Changing a minibinder against a HEPN domain protein

The surface our binder covers is formed by helices and an adjoining loop, with hydrophobic patches set among charged side chains. It belongs to a Cthe-2314-like HEPN domain-containing protein from Paracoccus sp. AK26. Every statement about binding here rests on a prediction: structures and outcomes alike are computed, not measured.

Target: MEENDQPYNIFRDQKFWDALGGTEEDDALADFRETDAGAPYMWMLGRIILDFNYAEHQLKALFWGYFSDSFEAGHALTTALGSTTVTAILRDAVKRSGEPQEVLKRIDFAGQAFDICRANRNALAHSMTVERYDDDSSVWIRASRKLDYHQTQMKITLKDMFRVSREVAETARFILALQMRRNMLIRGSNVLPDLPDYYEKPTRLISKDINLANEAKKLGLHPSGE

Starting binder: GLSDSERKYFKRELIKTTAELLVENLKKFPDLKDRKKFVDDAVNFVYDGFGGDKGEIRRKIEEFMFEYAREHRPEAIEIIKKVFAK

The predicted pose of the binder on its target:
Amino acid sequence: MEENDQPYNIFRDQKFWDALGGTEEDDALADFRETDAGAPYMWMLGRIILDFNYAEHQLKALFWGYFSDSFEAGHALTTALGSTTVTAILRDAVKRSGEPQEVLKRIDFAGQAFDICRANRNALAHSMTVERYDDDSSVWIRASRKLDYHQTQMKITLKDMFRVSREVAETARFILALQMRRNMLIRGSNVLPDLPDYYEKPTRLISKDINLANEAKKLGLHPSGE
Amino acid sequence: GLSDSERKYFKRELIKTTAELLVENLKKFPDLKDRKKFVDDAVNFVYDGFGGDKGEIRRKIEEFMFEYAREHRPEAIEIIKKVFAK
Repeated sequence: MEENDQPYNIFRDQKFWDALGGTEEDDALADFRETDAGAPYMWMLGRIILDFNYAEHQLKALFWGYFSDSFEAGHALTTALGSTTVTAILRDAVKRSGEPQEVLKRIDFAGQAFDICRANRNALAHSMTVERYDDDSSVWIRASRKLDYHQTQMKITLKDMFRVSREVAETARFILALQMRRNMLIRGSNVLPDLPDYYEKPTRLISKDINLANEAKKLGLHPSGE
Repeated sequence: GLSDSERKYFKRELIKTTAELLVENLKKFPDLKDRKKFVDDAVNFVYDGFGGDKGEIRRKIEEFMFEYAREHRPEAIEIIKKVFAK
């Protein structure tokens, strides 16, 4: 008999699905986000967001490790700074601290990787709707803030969601390894881990800007009507 | 500052990730004394970040190290046993 100490999994809880509208319904009749087919996408989005927040926290902690002995004070001071600003200042601080070039190169890689992860998290988090595209993929749609006929669309598979999540996790581990090594060095430890090995750099999610008025013209339709 | 819930979440993630890094790096120190010191320094690293009880942090690191090693680095199991042996 398997142990029953697993963390609570909301996707295994029928009460969750019942609250969403009695979700033994046909997927064709339900909002894709509320169906069994859509649920893994929503779960992965939550994972990506939370894991990215952790990576951001670790980046700020690494930054403060170059300015202060206090990890808690570093978090307090960096709370108001955007992650792009933190990355730029971190590179300069590492350079000024006299760290070897291989550390600076790893800081540069971490910053680039983190920026791509942020772009992907933002692209997903700012989507207004998620729809089924076919059996193996979904379409994530963001409408223009202007009253025009533009949309940003992304065709996303579950493989894409897992890749983005893995990229965030790898980036967080890479940053933590740099932070841990720096912390041990400051403390005077002579037992230091190696610098982290490089990993495959994250890749931006592909999106299209769709001008619905142009698409309607191609079909001989008026944009506002159909 | 971090809320109590945020601190708990980040502390768990820090401990888990630290344990994974320990497993990946232990083989690079051939001397058992250095492996034990590396683990002790990692416990201090987590403690410096979030406080708490060092004994509990050490126990959780050991737990996650074995969990990670079983799945990804089975050859490290015997090394981990020696590091945490009394």

The binder has 86 residues and meets the target mainly through its first two helices. Each variant changes the current lead, initially this starting binder, and is compared with it.

1. Could you say whether K37Q with N44D is favourable for binding? Result: Yes, it is predicted to be favourable, and it becomes the current lead. Both positions lie in helix 2. Q37 rests on target V191, as the lysine did. N44 only grazes target R187, whereas the negatively charged D44 forms a salt bridge with it. That bridge plausibly outweighs a new like-charge approach between binder E13 and target D51, though neither change is tested alone.

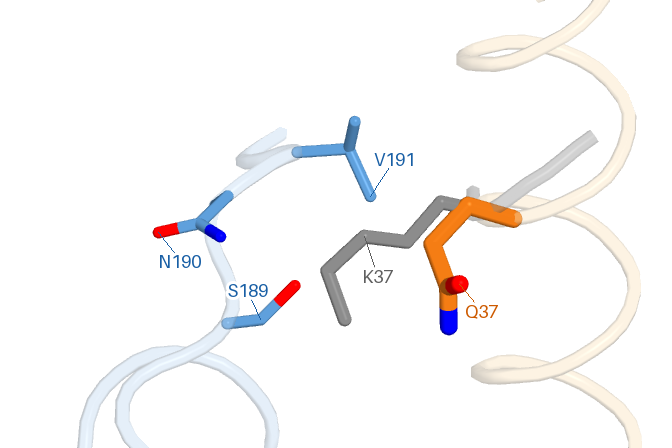
K37Q near target S189, N190 and V191, with the old side chain gray, the new one orange and target residues blue. Dashes in these pictures mark polar contacts in a single prediction; some don't hold up in repeat predictions, and the text doesn't count them.

2. Does F45L with F50Y weaken or strengthen the association? Result: It is predicted to weaken it greatly. In helix 2, F45 lies against target L176, Q179, M180 and N183, while F50 just brushes target H57. The variant cannot be placed with confidence. A smaller leucine may underfill the F45 site, but the hydroxyl added at position 50 could also matter.

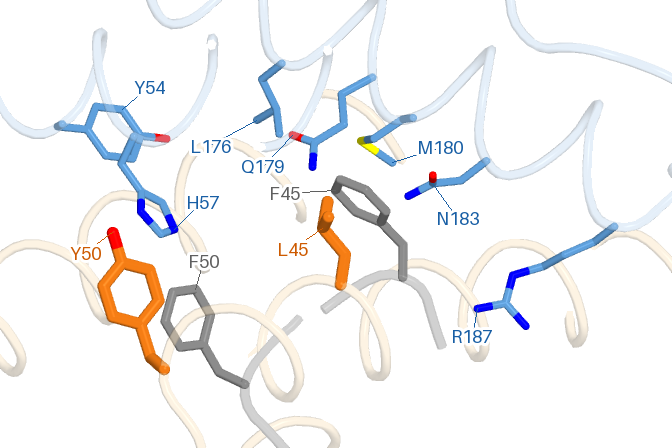
F45L and F50Y with target Y54, H57, L176, Q179, M180, N183 and R187.

3. Does L14P improve recognition of the target? Result: No, predicted recognition is far worse. L14, in helix 1, touches target L176 and makes a backbone hydrogen bond with target Y54. With proline, no reliable binding arrangement emerges. Proline lacks the amide hydrogen that helical bonding needs, so it probably distorts this stretch.

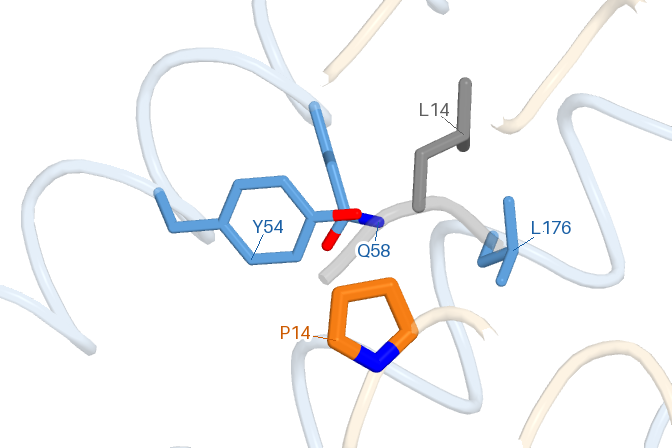
L14P beside target Y54, Q58 and L176.

4. Verdict on F10L, K16R and F45L? Result: Strongly detrimental, by prediction. In helix 1, F10 sits against target N53, Y54 and H57, and K16 is near the similarly charged target R47. The variant's position on the target is uncertain. Arginine keeps that like charge, while the leucines remove broad aromatic surfaces from both helices. Lost packing is a likely cause, but we cannot single out one change.

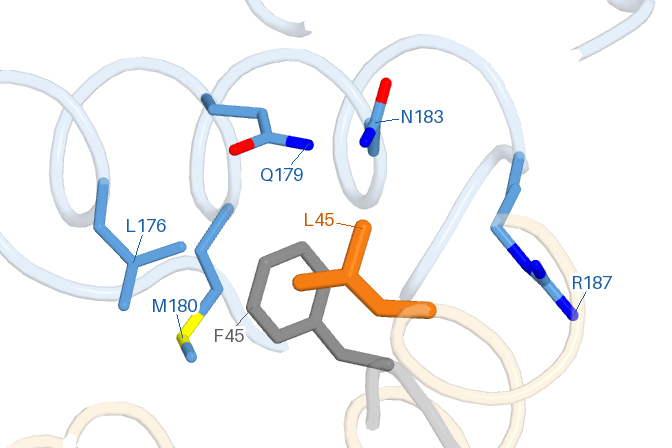
F45L among target L176, Q179, M180, N183 and R187.

5. Is K28E a favourable change for binding? Result: No, it is predicted to be highly unfavourable. K28, at the end of helix 1, lies along target P193 and D194, forms a salt bridge with D194 and donates a hydrogen bond to the backbone of target L192. Glutamate can supply neither bond and would probably repel D194. The model finds no dependable fit.

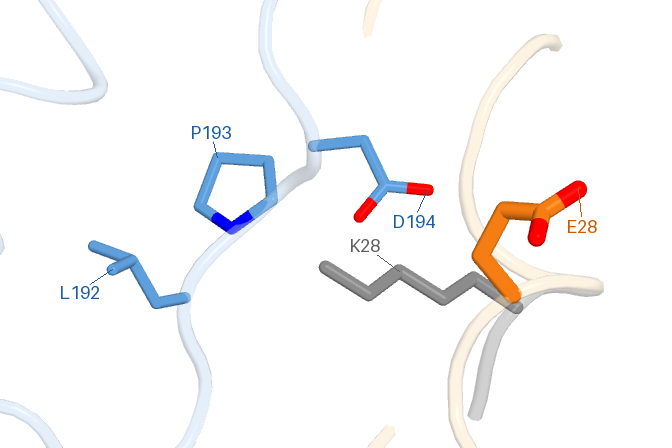
K28E, laid onto the earlier design's pose, by target L192, P193 and D194.

6. Do L14M, E20D and L21A together weaken or strengthen the association? Result: They weaken it sharply in the prediction. In the lead's helix 1, L14 meets target L176, E20 skims target R173, and L21 covers target R173, L176 and A177. The variant has no trustworthy placement. Alanine would give up most of L21's hydrophobic contact, which makes it a suspect, although the more flexible methionine and shorter aspartate may contribute.

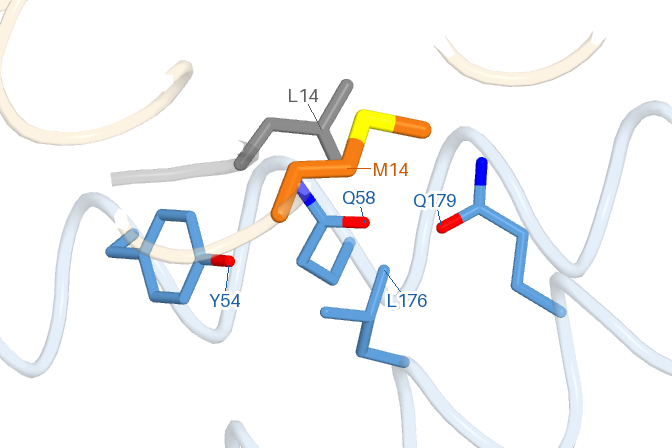
L14M near target Y54, Q58, L176 and Q179.

7. Does Y9L give better recognition? Result: No, computed recognition worsens. Y9, in helix 1, leans on target L50 and hydrogen-bonds to target D51, while L9 keeps no steady contact. Tyrosine seems suited to this mixed patch because it offers both a ring for packing and a hydroxyl for the carboxylate.

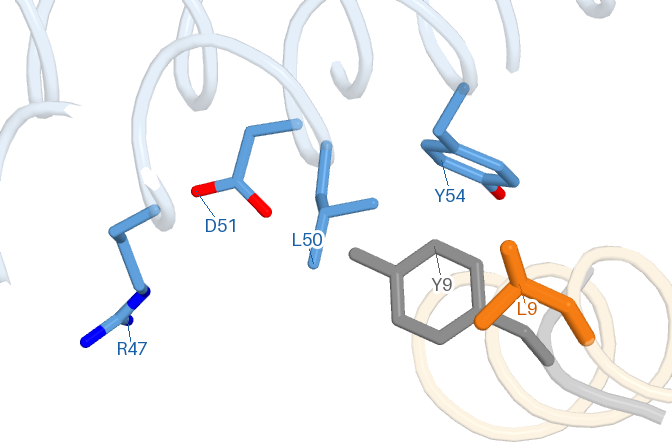
Y9L with target R47, L50, D51 and Y54.

8. What is the verdict on K16E? Result: Detrimental, according to the model. Binder K16 is close to target R47, so we might expect reversing its charge to help. Yet E16 forms no lasting contact, with R47 or anything else on the target. The contacts do not explain the loss.

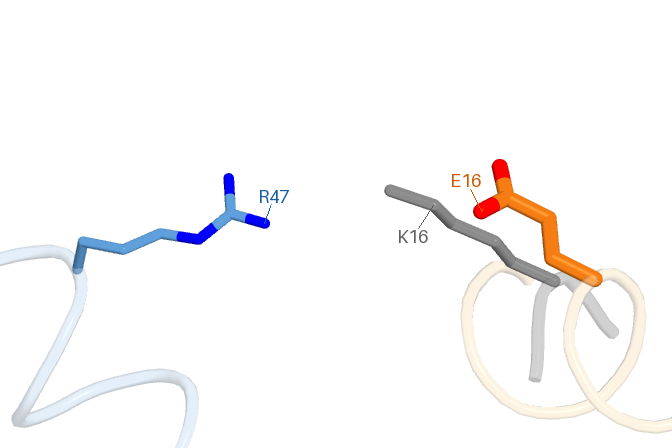
K16E near target R47.

9. Could you say whether K28M favours binding? Result: No, the prediction is very unfavourable. Methionine keeps a long side chain but lacks the charged tip that bonds to target L192 and D194, and the binder is no longer confidently placed. Alongside K28E, this suggests that avoiding repulsion is not enough: the position wants a positive charge.

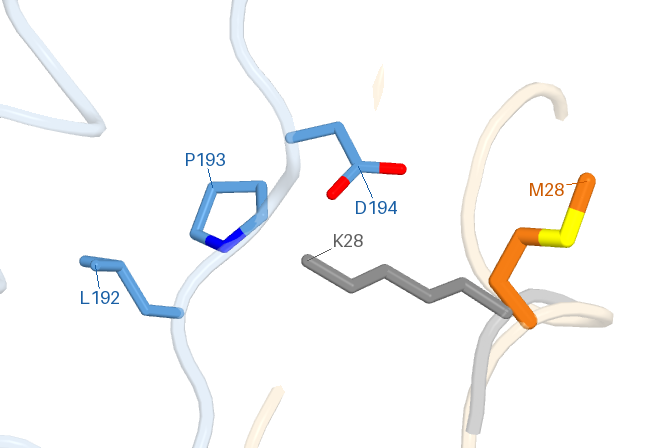
K28M, laid onto the earlier design's pose, by target L192, P193 and D194.

10. Does Q37L weaken or strengthen the association? Result: The modelled association is much weaker. Binder Q37 touches target V191, a seemingly natural partner for leucine, yet no convincing complex results. Lysine and glutamine both hold this contact, so a polar tip may be preferred, but the contacts do not show why.

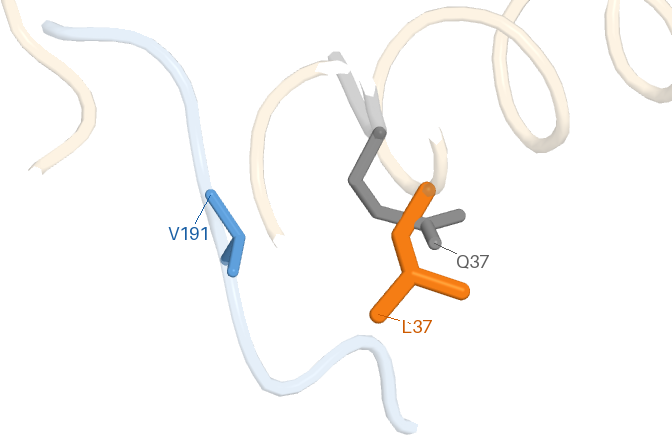
Q37L beside target V191.

11. Does L21P with K28R improve recognition? Result: No, recognition is predicted to worsen. P21 touches target M180 in place of leucine's partners, R173, L176 and A177. R28 keeps the salt bridge to target D194 but loses the hydrogen bond to L192 and the contact with P193. Binder E13 no longer crowds target D51. Proline within helix 1 is a plausible culprit, though arginine's effect is not separated.

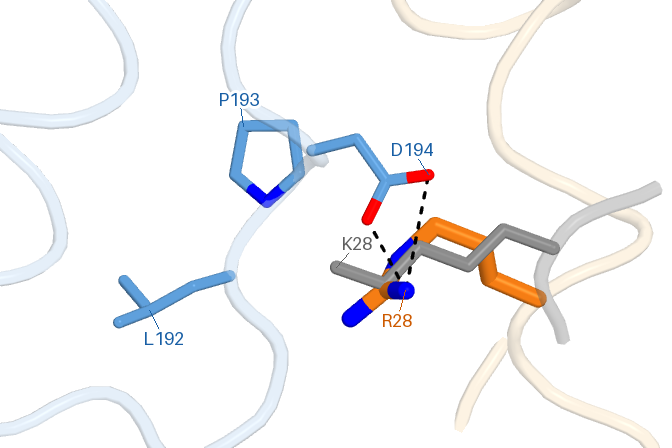
K28R with target L192, P193 and D194.

12. Verdict on D4P, R12H and F38L? Result: Predicted to be beneficial, so this variant becomes the current lead. Positions 4 and 12, in helix 1, have no steady target contact before or after, and proline is generally easier to accommodate at a helix's start. In helix 2, F38 touches target M180, M184 and P193, whereas L38 settles against M184 and V191. The like-charge approach of binder E13 to target D51 also disappears. Leucine may fit better, but the three changes share the credit.

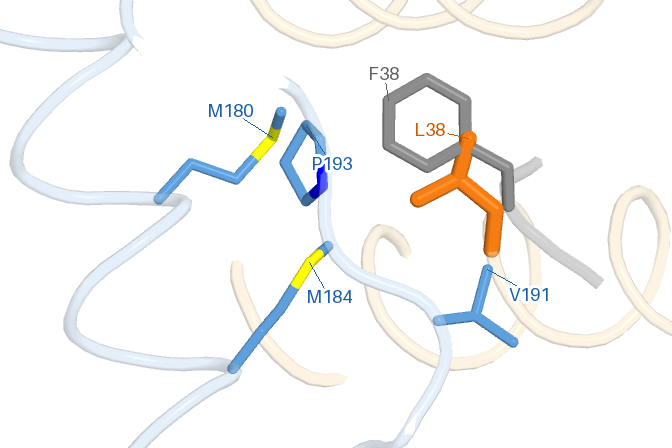
F38L among target M180, M184, V191 and P193.

13. Is Y9L favourable for binding in this new lead? Result: No, it is predicted to be unfavourable. Leucine again loses the packing against target L50 and the hydrogen bond to target D51. The same loss in two backgrounds strengthens the case for tyrosine.

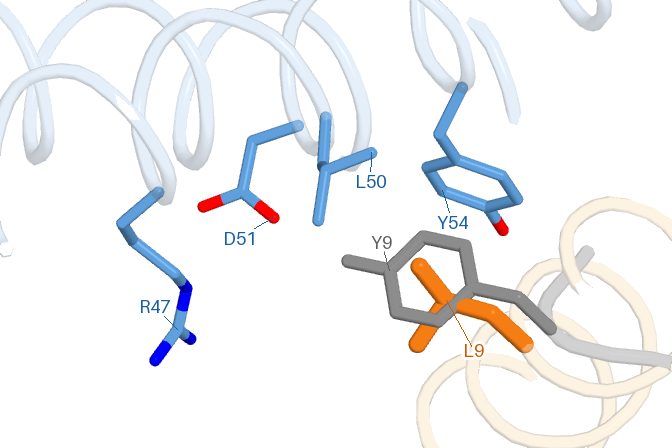
Y9L beside target R47, L50, D51 and Y54.

14. Does L14F weaken or strengthen the association? Result: It is predicted to strengthen it, and the variant becomes the current lead. F14 preserves the backbone hydrogen bond with target Y54 and the contact with L176, and now also reaches target Q58. This change stands alone, so the gain belongs to it. The larger ring probably fills space that leucine leaves open.

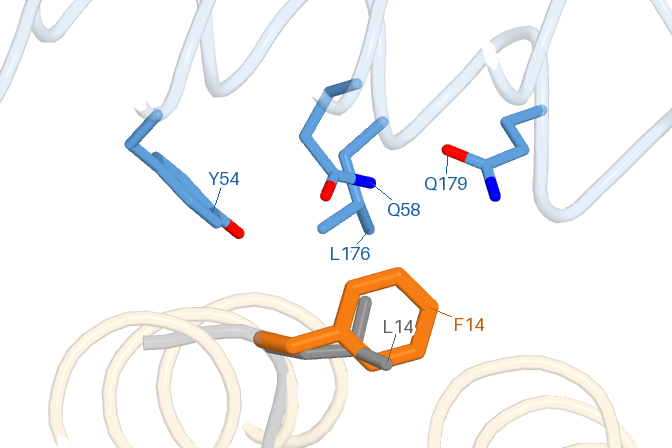
L14F among target Y54, Q58, L176 and Q179.

15. Do Y9L, F29W and L38F together improve recognition? Result: No, modelled recognition is far poorer. L9 gives up target L50 and D51. In the loop between the binder's helices, W29 adds target L192 to phenylalanine's contact with V191. F38 adds target M180 and P193 to leucine's M184 and V191. Touching more of the target evidently need not mean a better predicted fit.

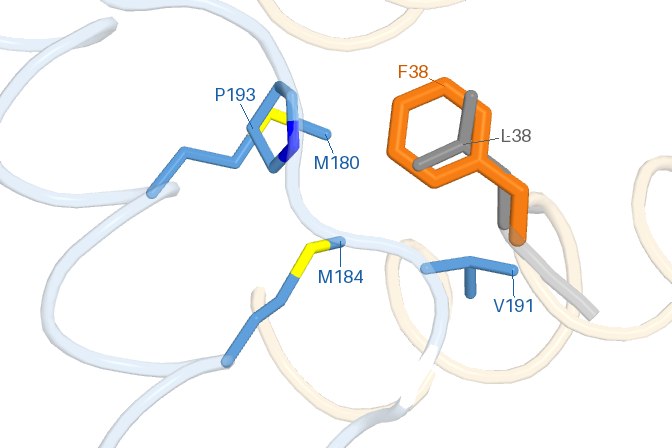
L38F with target M180, M184, V191 and P193.

16. And the verdict on Y9L with F29W? Result: Detrimental in the prediction. W29 stays on target V191 and hydrogen-bonds to the L192 backbone, and binder T18 and L22 now meet target M180. These gains apparently fail to offset the lost Y9 contacts. The drop is smaller than in variant 15, which differs only by L38F, so leucine appears better at position 38 in this setting.

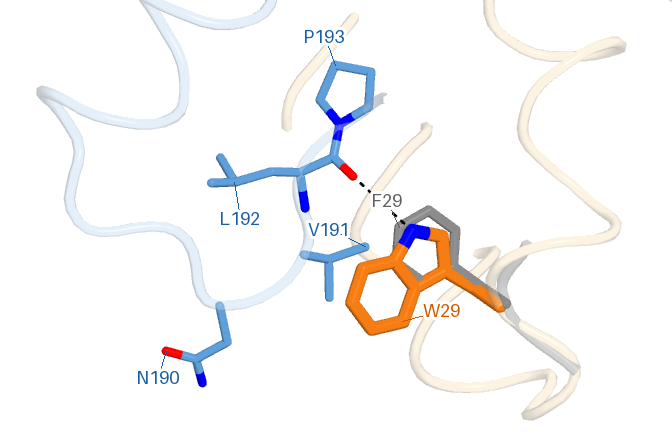
F29W near target N190, V191, L192 and P193.

17. Would you call Y9F, L38H and F45L favourable for binding? Result: No, together they are predicted to be very unfavourable, leaving the binding arrangement unresolved. F9 lacks the hydroxyl for target D51, H38 puts a polar ring by hydrophobic target M184 and V191, and L45 shrinks the side chain facing target L176 and M180. Any could contribute. Every variant containing F45L fares very poorly, but it is never tested alone.

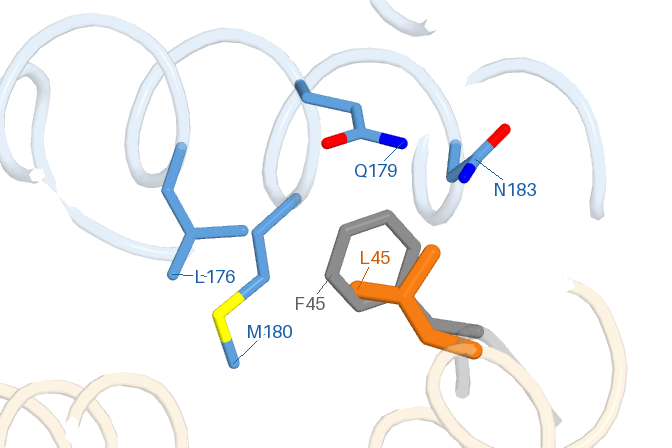
F45L against target L176, Q179, M180 and N183.

The best design overall is variant 14, carrying D4P, R12H, L14F, K37Q, F38L and N44D. Its interface is confidently modelled, and its predicted binding is far better than that of the starting binder.

Final binder: GLSPSERKYFKHEFIKTTAELLVENLKKFPDLKDRKQLVDDAVDFVYDGFGGDKGEIRRKIEEFMFEYAREHRPEAIEIIKKVFAK

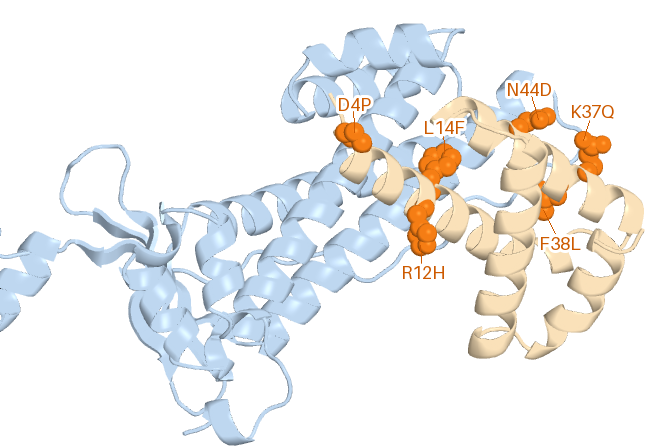
The final complex, with the target pale blue, the binder pale orange and side chains that differ from the start as orange spheres.

So what does this target want? Along binder helix 1, the predictions favour tyrosine at 9 for target L50 and D51, phenylalanine at 14 for target Q58 and L176, and lysine at 28 for the target loop at L192 and D194. Less directly, they support keeping F10 against target Y54 and H57, and L21 and F45 on the hydrophobic patch around target L176 and M180. In helix 2 they favour polar glutamine at 37, leucine at 38 and, on evidence from a paired change, aspartate at 44, which joins binder D48 in pairing with target R187.

The predictions argue against proline in the middle of helix 1, shrinking the large packing side chains other than at 38, and removing the positive charge at 28. They also disfavour glutamate at 16 and leucine at 37, however well these seem to match the neighbouring target residues.